# A nanobody against a Bacillales cobalamin biosynthesis protein

Target sequence, possibly one domain of the protein: MTTWNLSETKHHVLICNGSSCMRKGGEEATQAFRDEITKLDLDSTIHTTRTRCNGRCKDACVAIVYPEGTWYKGLTPELSREIVQQHLVKGEIVEEAVIYQYENNSFTPPVNSKSIKGIEKPVKENV

Starting nanobody: DVQLVESGGGLVQPGGSLRLSCAASESIFISKPMAWYRQGPGEQRELVAVISLRGYSLYADSVKGRFTISRDNAKNMVYLLMSNLRPEDTAVYYCNRGGRDPWGQGTQVTVSS

Here is the predicted structure of the unmutated complex.
């Protein structure tokens, strides 16, 4: 059991380890993410969390990067390393893999995105 | 305890070369990546290159193939060898440990005919 000091953290990455993402190589993608972070001596500034399902299973494997709120799809070991190098080190979002960006007080797909829209959430009643 | 002193800047003609140096105090230098950033007039500070403790490096696309970052861990020194300089490389150059305080004064590089 570990309680990390996160005061120096500049990015928090949530890596989906839900069933669909794990079937699509989520373990290998997670390890590639973490290995690249360690290789670049970034463990104190980039924190990763394995999550259960994030509700985007047709985009498996997904990762979410904070503070920007960027959602990525189709993680492979290669894409995981690219996200670390381009986004987390260089500040350049890997545009072709983005599902959602946080802009204008909302999460929206990028312009010209071919992202799956997904199922509308039901309206809940006040009772 | 962490101090950063950049040096080696100057005026150079296009196509020329410069070698920047960064002296860091004996702080946590060996446990962190070191980087060079630059800031042109009216611009935000941008990453130029980064090097890990074990020597793995990454470069901004605009300088790849022209700049080389290196470090001497025994001396707590970081270097940036800049070759084939262009006017667009004109900026104040800073070394830093991952984009965090403290920052040094920087060293001015001016590339001009």
């Amino acid at each position: 059991m570990t309680t990390w000091n996160l005061s120096e953290t500049k990015h928090h990455v949530l890596i989906c380890n839900g069933s669909s993402c794990m079937r699509k190589g989520g373990e290998e993608a997670t390890q590639a993410f973490r290995d690249e972070i360690t290789k670049l001596d970034l463990d104190s500034t980039i924190h990763t969390t394995r999550t259960r399902c994030n509700g985007r299973c047709k985009d498996a494997c997904v990762a979410i990067v904070y503070p920007e709120g960027t959602w990525y799809k189709g993680l492979t070991p290669e894409l995981s390393r690219e996200i670390v190098q381009q986004h987390l080190v260089k500040g350049e979002i890997v545009e072709e893999a983005v599902i959602y960006q946080y802009e204008n007080n909302s999460f929206t797909p990028p312009v010209n995105s071919k992202s799956i829209k997904g199922i509308e959430k039901p309206v809940k009643e006040n009772v | 305890d962490v101090q950063l002193v950049e040096s080696g800047g100057g005026l150079v003609q296009p196509g020329g070369s410069l070698r920047l140096s960064c002296a860091a105090s004996e702080s946590i230098f060996i446990s962190k990546p070191m980087a060079w950033y630059r800031q042109g007039p009216g611009e935000q500070r941008e990453l130029v290159a980064v090097i890990s403790l074990r020597g793995y490096s990454l470069y901004a696309d605009s300088v790849k193939g022209r700049f080389t970052i290196s470090r001497d861990n025994a001396k707590n020194m970081v270097y940036l060898l800049m070759s084939n300089l262009r006017p667009e490389d004109t900026a104040v150059y800073y070394c830093n440990r991952g984009g965090r305080d403290p920052w040094g004064q920087g060293t001015q590089v001016t590339v001009s005919s």

The site combined helical target residues (K39, L40, Q85 and L88 to K90) with loop residues (E8, K10, D41, L42, S44, T45 and E92). The starting nanobody met K39 to D41, Q85 and V89 with CDR2, D41 and S44 with CDR1, and E8 and K10 with CDR3, while its framework lay against V89 and K90.

Numbering runs sequentially along each chain and follows no antibody scheme. Every substitution was made in the nanobody and judged against the parent sequence, the best design up to that point. However plausible, the structures and binding effects described here were computed, not measured.

## Y56A, L58Q and Y59F

Together, these CDR2 substitutions were predicted to destabilize the complex severely, and no reliable pose emerged. In the parent, Y56 had rested on target K39 and L40, and L58 on L40, Q85 and V89. Shrinking one and making the other polar probably stripped cover from this largely nonpolar patch. Y59 had bonded to target K90 through its backbone, which phenylalanine could also offer.

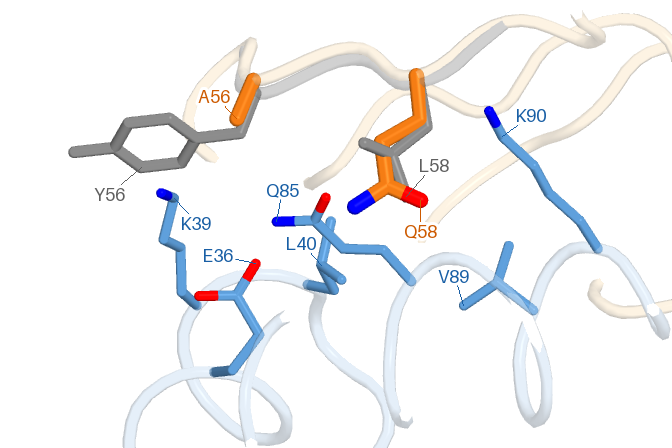
L58Q and Y56A overlaid on the parent's pose near target K39, L40, Q85 and V89, with old side chains gray, new ones orange and target residues blue. Only one of the repeated predictions is pictured each time, with dashes for its possible hydrogen bonds; the text follows the consensus of the predictions, so the two can differ.

## K32N and R100F

This pair left predicted binding essentially unchanged and was not kept. In CDR1, N32 gave up the lysine's hydrogen bond to target S44. In CDR3, F100 lost the arginine's salt bridge and hydrogen bond to target E8, but lay against E8, K10 and T45. It also removed a positive charge near K10, so gains and losses may have cancelled.

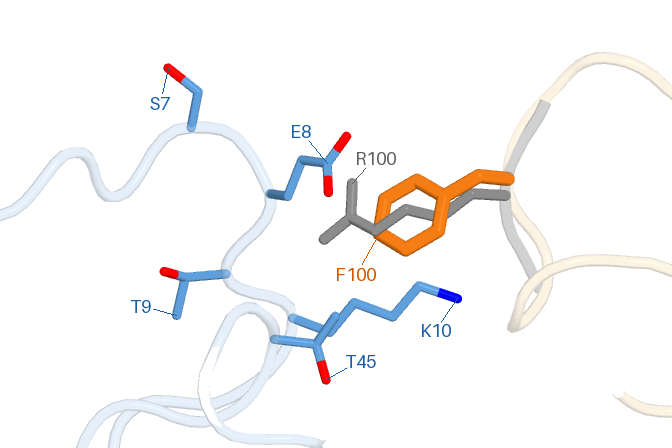
R100F beside target E8, K10 and T45.

## K32N and L53S

The variant was predicted to bind better and became the parent sequence. In CDR2, S53 kept the backbone hydrogen bond to target D41 and added one from its hydroxyl, a more natural partner for a carboxylate than leucine. N32 only grazed D41, and CDR3 gave up some contacts with target E8 and K10. Since K32N had also appeared in the neutral pair, serine was the likelier contributor, though it was not tested alone.

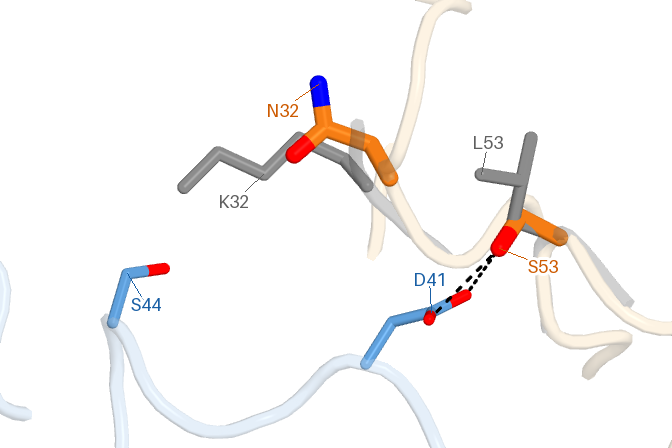
L53S and K32N with target D41 and S44.

## L58S and G99H

A large predicted loss followed these substitutions, and the complex could not be modelled with confidence. Serine was probably too small and polar to replace L58 against target L40, Q85 and V89. Histidine, however, added bulk in CDR3 where the G99 backbone had bonded to target K10, so either change could have been responsible.

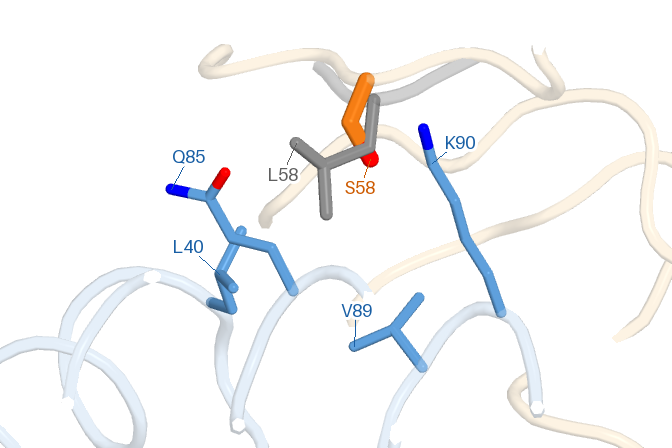
L58S overlaid on the parent's pose near target L40, Q85, V89 and K90.

## S31G, R54K and G99L

These substitutions were predicted to boost binding, and all were carried forward. G31 brushed target D41 as serine had, position 54 still had no stable partner, and L99 kept the backbone hydrogen bond to target K10. Nearby, G98 regained its bond to K10, and R100 its hydrogen bond and packing with target E8. CDR3 may have been better seated, but the contacts did not show which substitution helped.

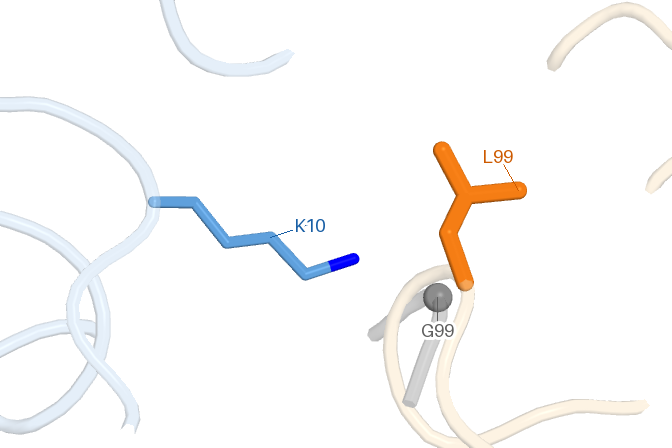
G99L beside target K10.

## S52H

This CDR2 substitution was predicted to diminish binding sharply, leaving no dependable pose. S52 had hydrogen-bonded to the backbone of target K39 while touching L40. So close an approach to the main chain probably left no room for an imidazole ring.

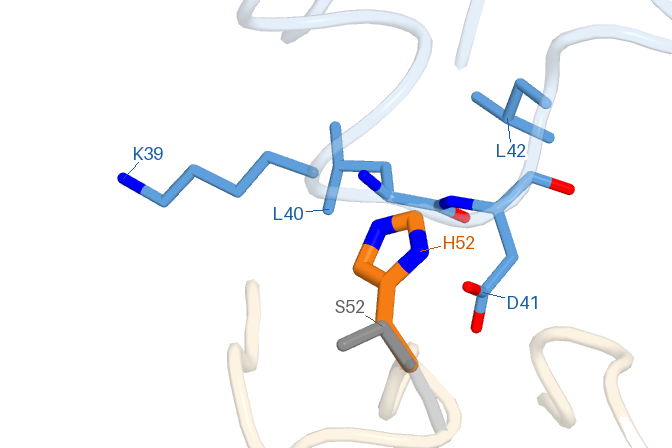
S52H overlaid on the parent's pose near target K39 to L42.

## P33A

Alanine at this CDR1 position was predicted to stabilize the complex, and the variant became the parent sequence. Proline had touched target D41, whereas alanine reached L42 as well. CDR3 also rearranged: the G98 backbone switched its hydrogen bond from target K10 to T45, and L99 settled against L42 and V89. R100 lost its bond to the E8 backbone but kept the salt bridge. Removing the proline ring plausibly let the loops fit closer and gave the leucine a hydrophobic seat.

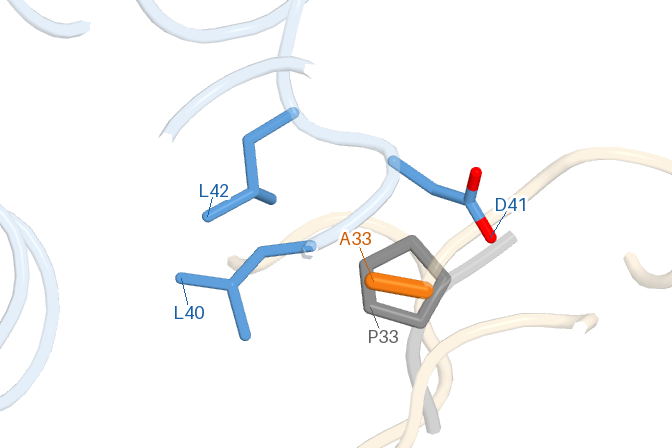
P33A with target L40, D41 and L42.

## G98L

Predicted binding hardly moved with this CDR3 substitution, so glycine stayed. L98 lay against target L42 and V89 but lacked the backbone bond to T45, which L99 now touched. New hydrogen bonds linked A33 to target D41 and R100 to E8. In exchange, S52 lost contact with target L40, L58 with V89, and D61 its salt bridge to K90. The interface seemed to shift without net benefit.

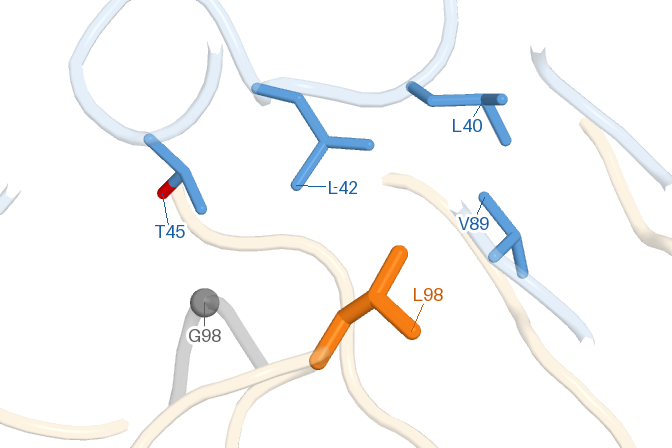
G98L near target L40, L42, T45 and V89.

## Y56V

Valine at this CDR2 position was far inferior by the score. It still touched target K39, so the local contacts explained little. Farther away, G98 lost its bond to target T45, and L99 left L42 and V89. The broad tyrosine ring may have steadied the orientation that seated CDR3.

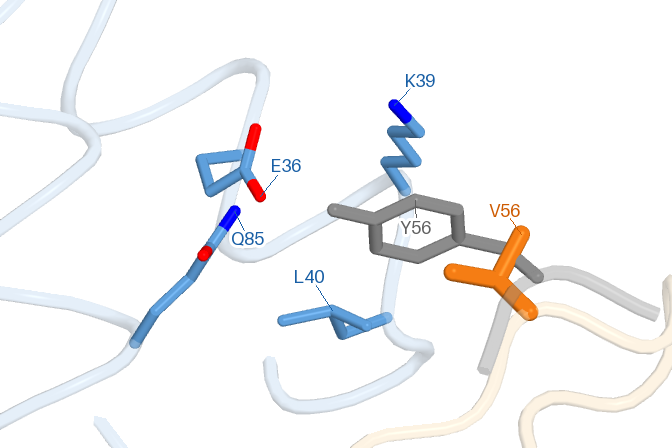
Y56V near target E36, K39, L40 and Q85.

## A33P and L99G

Restoring both starting residues brought a large predicted loss. P33 touched target D41 but not L42, and G99, with no side chain to cover L42 and V89, returned to a backbone bond with K10. G98 and R100 both lost their hydrogen bonds to target T45. This supported the value of the arrangement around L42 without separating the two positions.

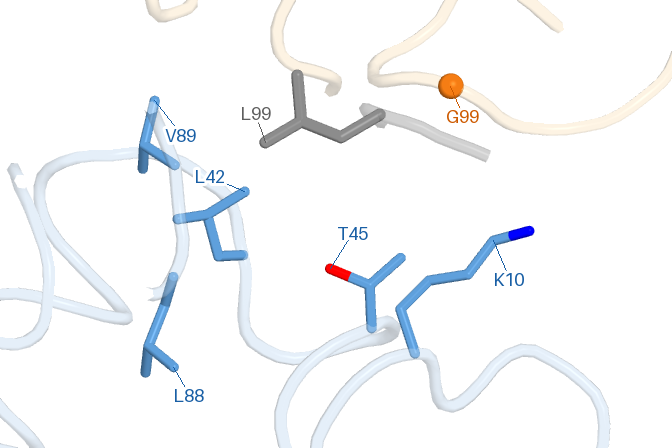
L99G near target K10, L42, T45, L88 and V89.

## S52I, S53N and G98V

The variant was predicted to bind much worse, and no trustworthy pose was found. Isoleucine lacked the hydroxyl with which S52 had bonded to the target K39 backbone and, like histidine earlier, added bulk there. That made it a reasonable suspect, although N53 could have disturbed the bonds to target D41, and V98 the backbone bond to T45.

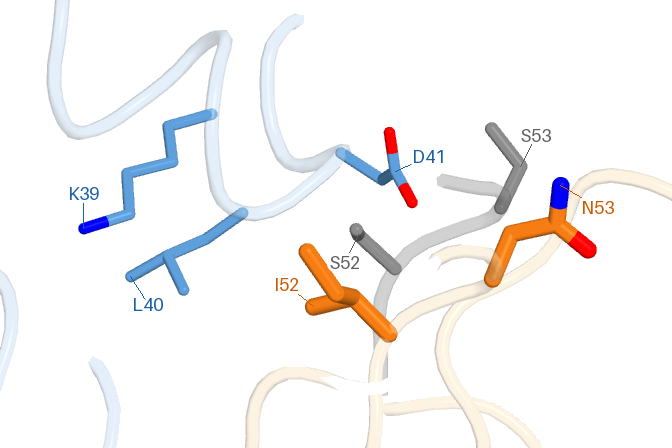
S52I and S53N with target K39, L40 and D41.

## G98L and R100F

The pair made no appreciable difference to predicted binding and was set aside. L98 again covered target L42 and V89, with much the same trade of contacts as before, and R97 gained a hydrogen bond to target S44. F100 made no lasting contact, where arginine had engaged target E8 and T45. Because G98L alone had fared similarly, the arginine appeared dispensable in this setting.

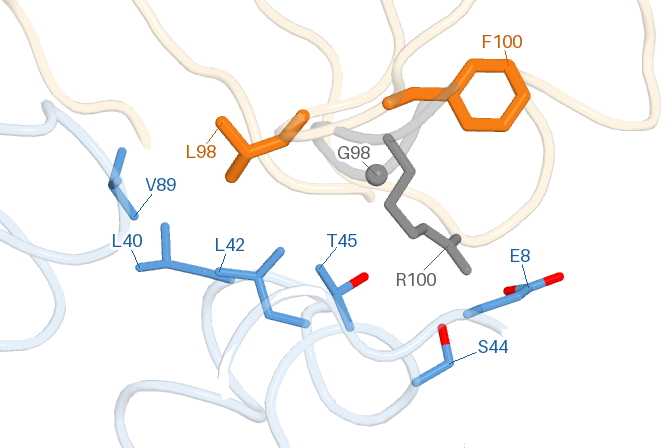
R100F and G98L near target E8, L42, S44, T45 and V89.

## L99Y

Tyrosine at this CDR3 position was predicted to destabilize the complex greatly. It did not take over the leucine's packing on target L42 and V89. The backbones of residues 98 and 99 bonded to target K10 instead, and G98 and R100 lost contacts with T45. The larger, hydroxyl-bearing ring apparently did not fit where leucine had.

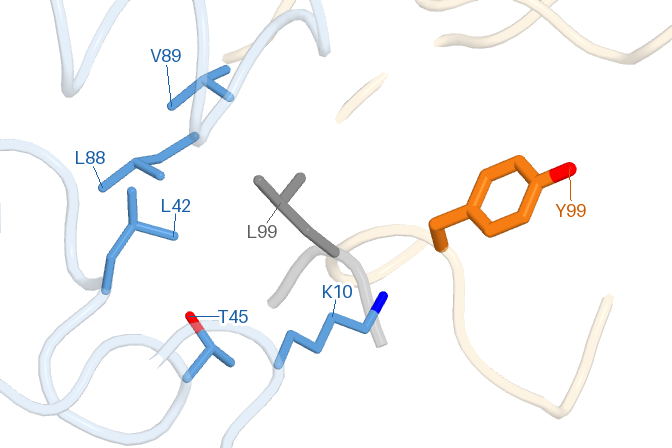
L99Y near target K10, L42, T45, L88 and V89.

## R100F and D101G

These CDR3 substitutions were predicted to diminish binding greatly. F100 still touched target E8 but lost the salt bridge and the contacts with T45. G98 also lost its bond to T45, and L99 slipped off target V89. Position 101 had no persistent target contact before or after. As R100F had been tolerated in other variants, D101 may have helped shape the loop, or the arginine may have mattered more in this arrangement.

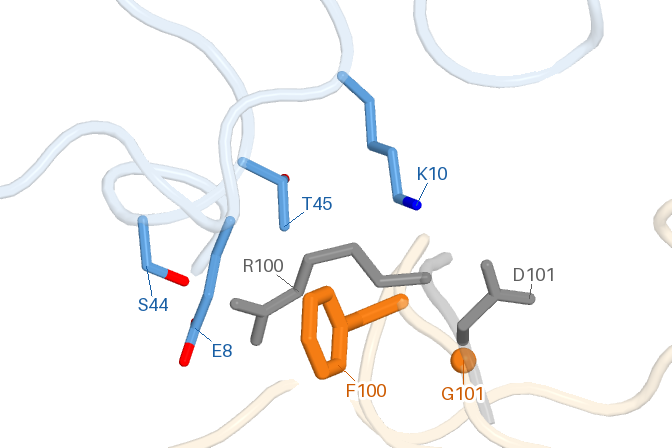
R100F and D101G near target E8, K10, S44 and T45.

## A33L and V50I

This variant was inferior by the score. L33 touched target L42 but no longer D41, while I50 in CDR2 firmed up a marginal contact with target V89. Meanwhile, L99 lost both L42 and V89, and G98 its bond to target T45. One or both larger side chains probably crowded CDR3 off the patch.

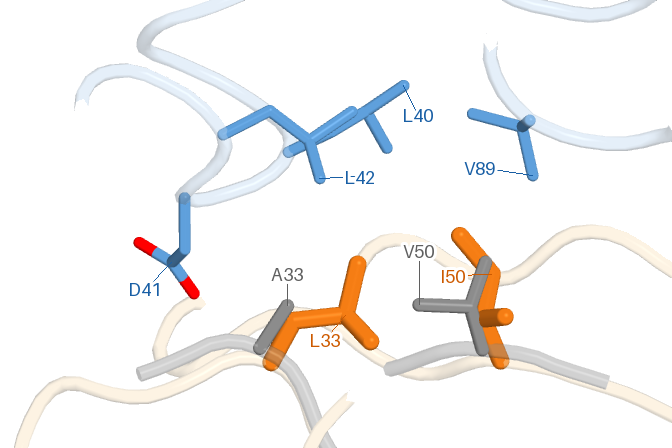
A33L and V50I with target L40, D41, L42 and V89.

## G31L and S53N

Predicted binding stayed about level, and the parent sequence was retained. L31, like glycine, only skimmed target D41. N53 kept the backbone bond to D41 but lost the side-chain one, while A33 gained a backbone-to-backbone bond with the same residue. The serine hydroxyl thus seemed replaceable, perhaps because the new bond compensated.

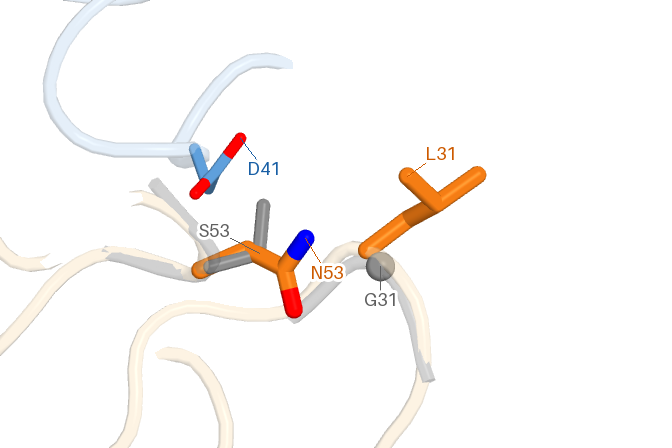
S53N and G31L beside target D41.

## The resulting design

The best design was the one obtained with P33A, carrying S31G, K32N, P33A, L53S, R54K and G99L. It was predicted to bind far better than the starting nanobody, although its modelled interface was only moderately certain.

Final sequence: DVQLVESGGGLVQPGGSLRLSCAASESIFIGNAMAWYRQGPGEQRELVAVISSKGYSLYADSVKGRFTISRDNAKNMVYLLMSNLRPEDTAVYYCNRGLRDPWGQGTQVTVSS

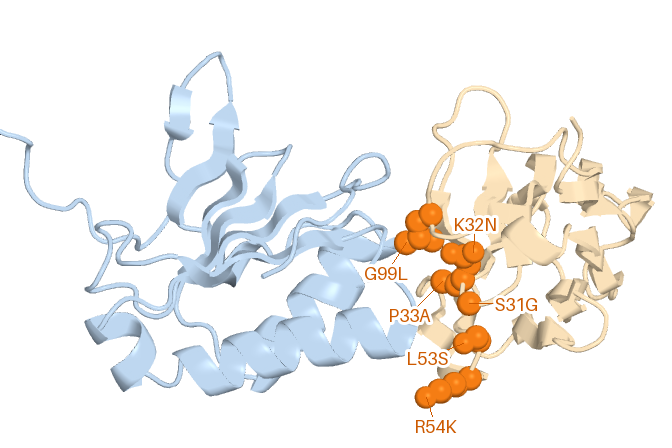
The whole final complex, with the target pale blue, the nanobody pale orange and side chains that differ from the start as orange spheres.

## What the target wanted from a binder

The predictions favored nonpolar cover for target L40, L42 and V89, with hydrogen bonds around its edge. In CDR2, that meant a small hydroxyl-bearing residue at 52 against the target K39 backbone, a large aromatic at 56 over K39, and probably a hydrophobic residue at 58 over L40, Q85 and V89. Position 53 suited a small polar residue, its backbone bonded to target D41.

Alanine at nanobody position 33 and leucine at 99 were favored together, with both reaching target L42, the leucine covering V89 and the G98 backbone bonding to T45. Leucine at 98 offered an alternative of similar predicted merit. The salt bridges from R100 to target E8 and from D61 to K90 could be traded for other contacts.

The predictions disfavored bulk at 52, a smaller side chain at 56, tyrosine at 99 and proline at 33. Polar residues at 58, glycine at 99 or 101, and larger residues at 33 and 50 also fared poorly, though each of these changes was tested only in combination.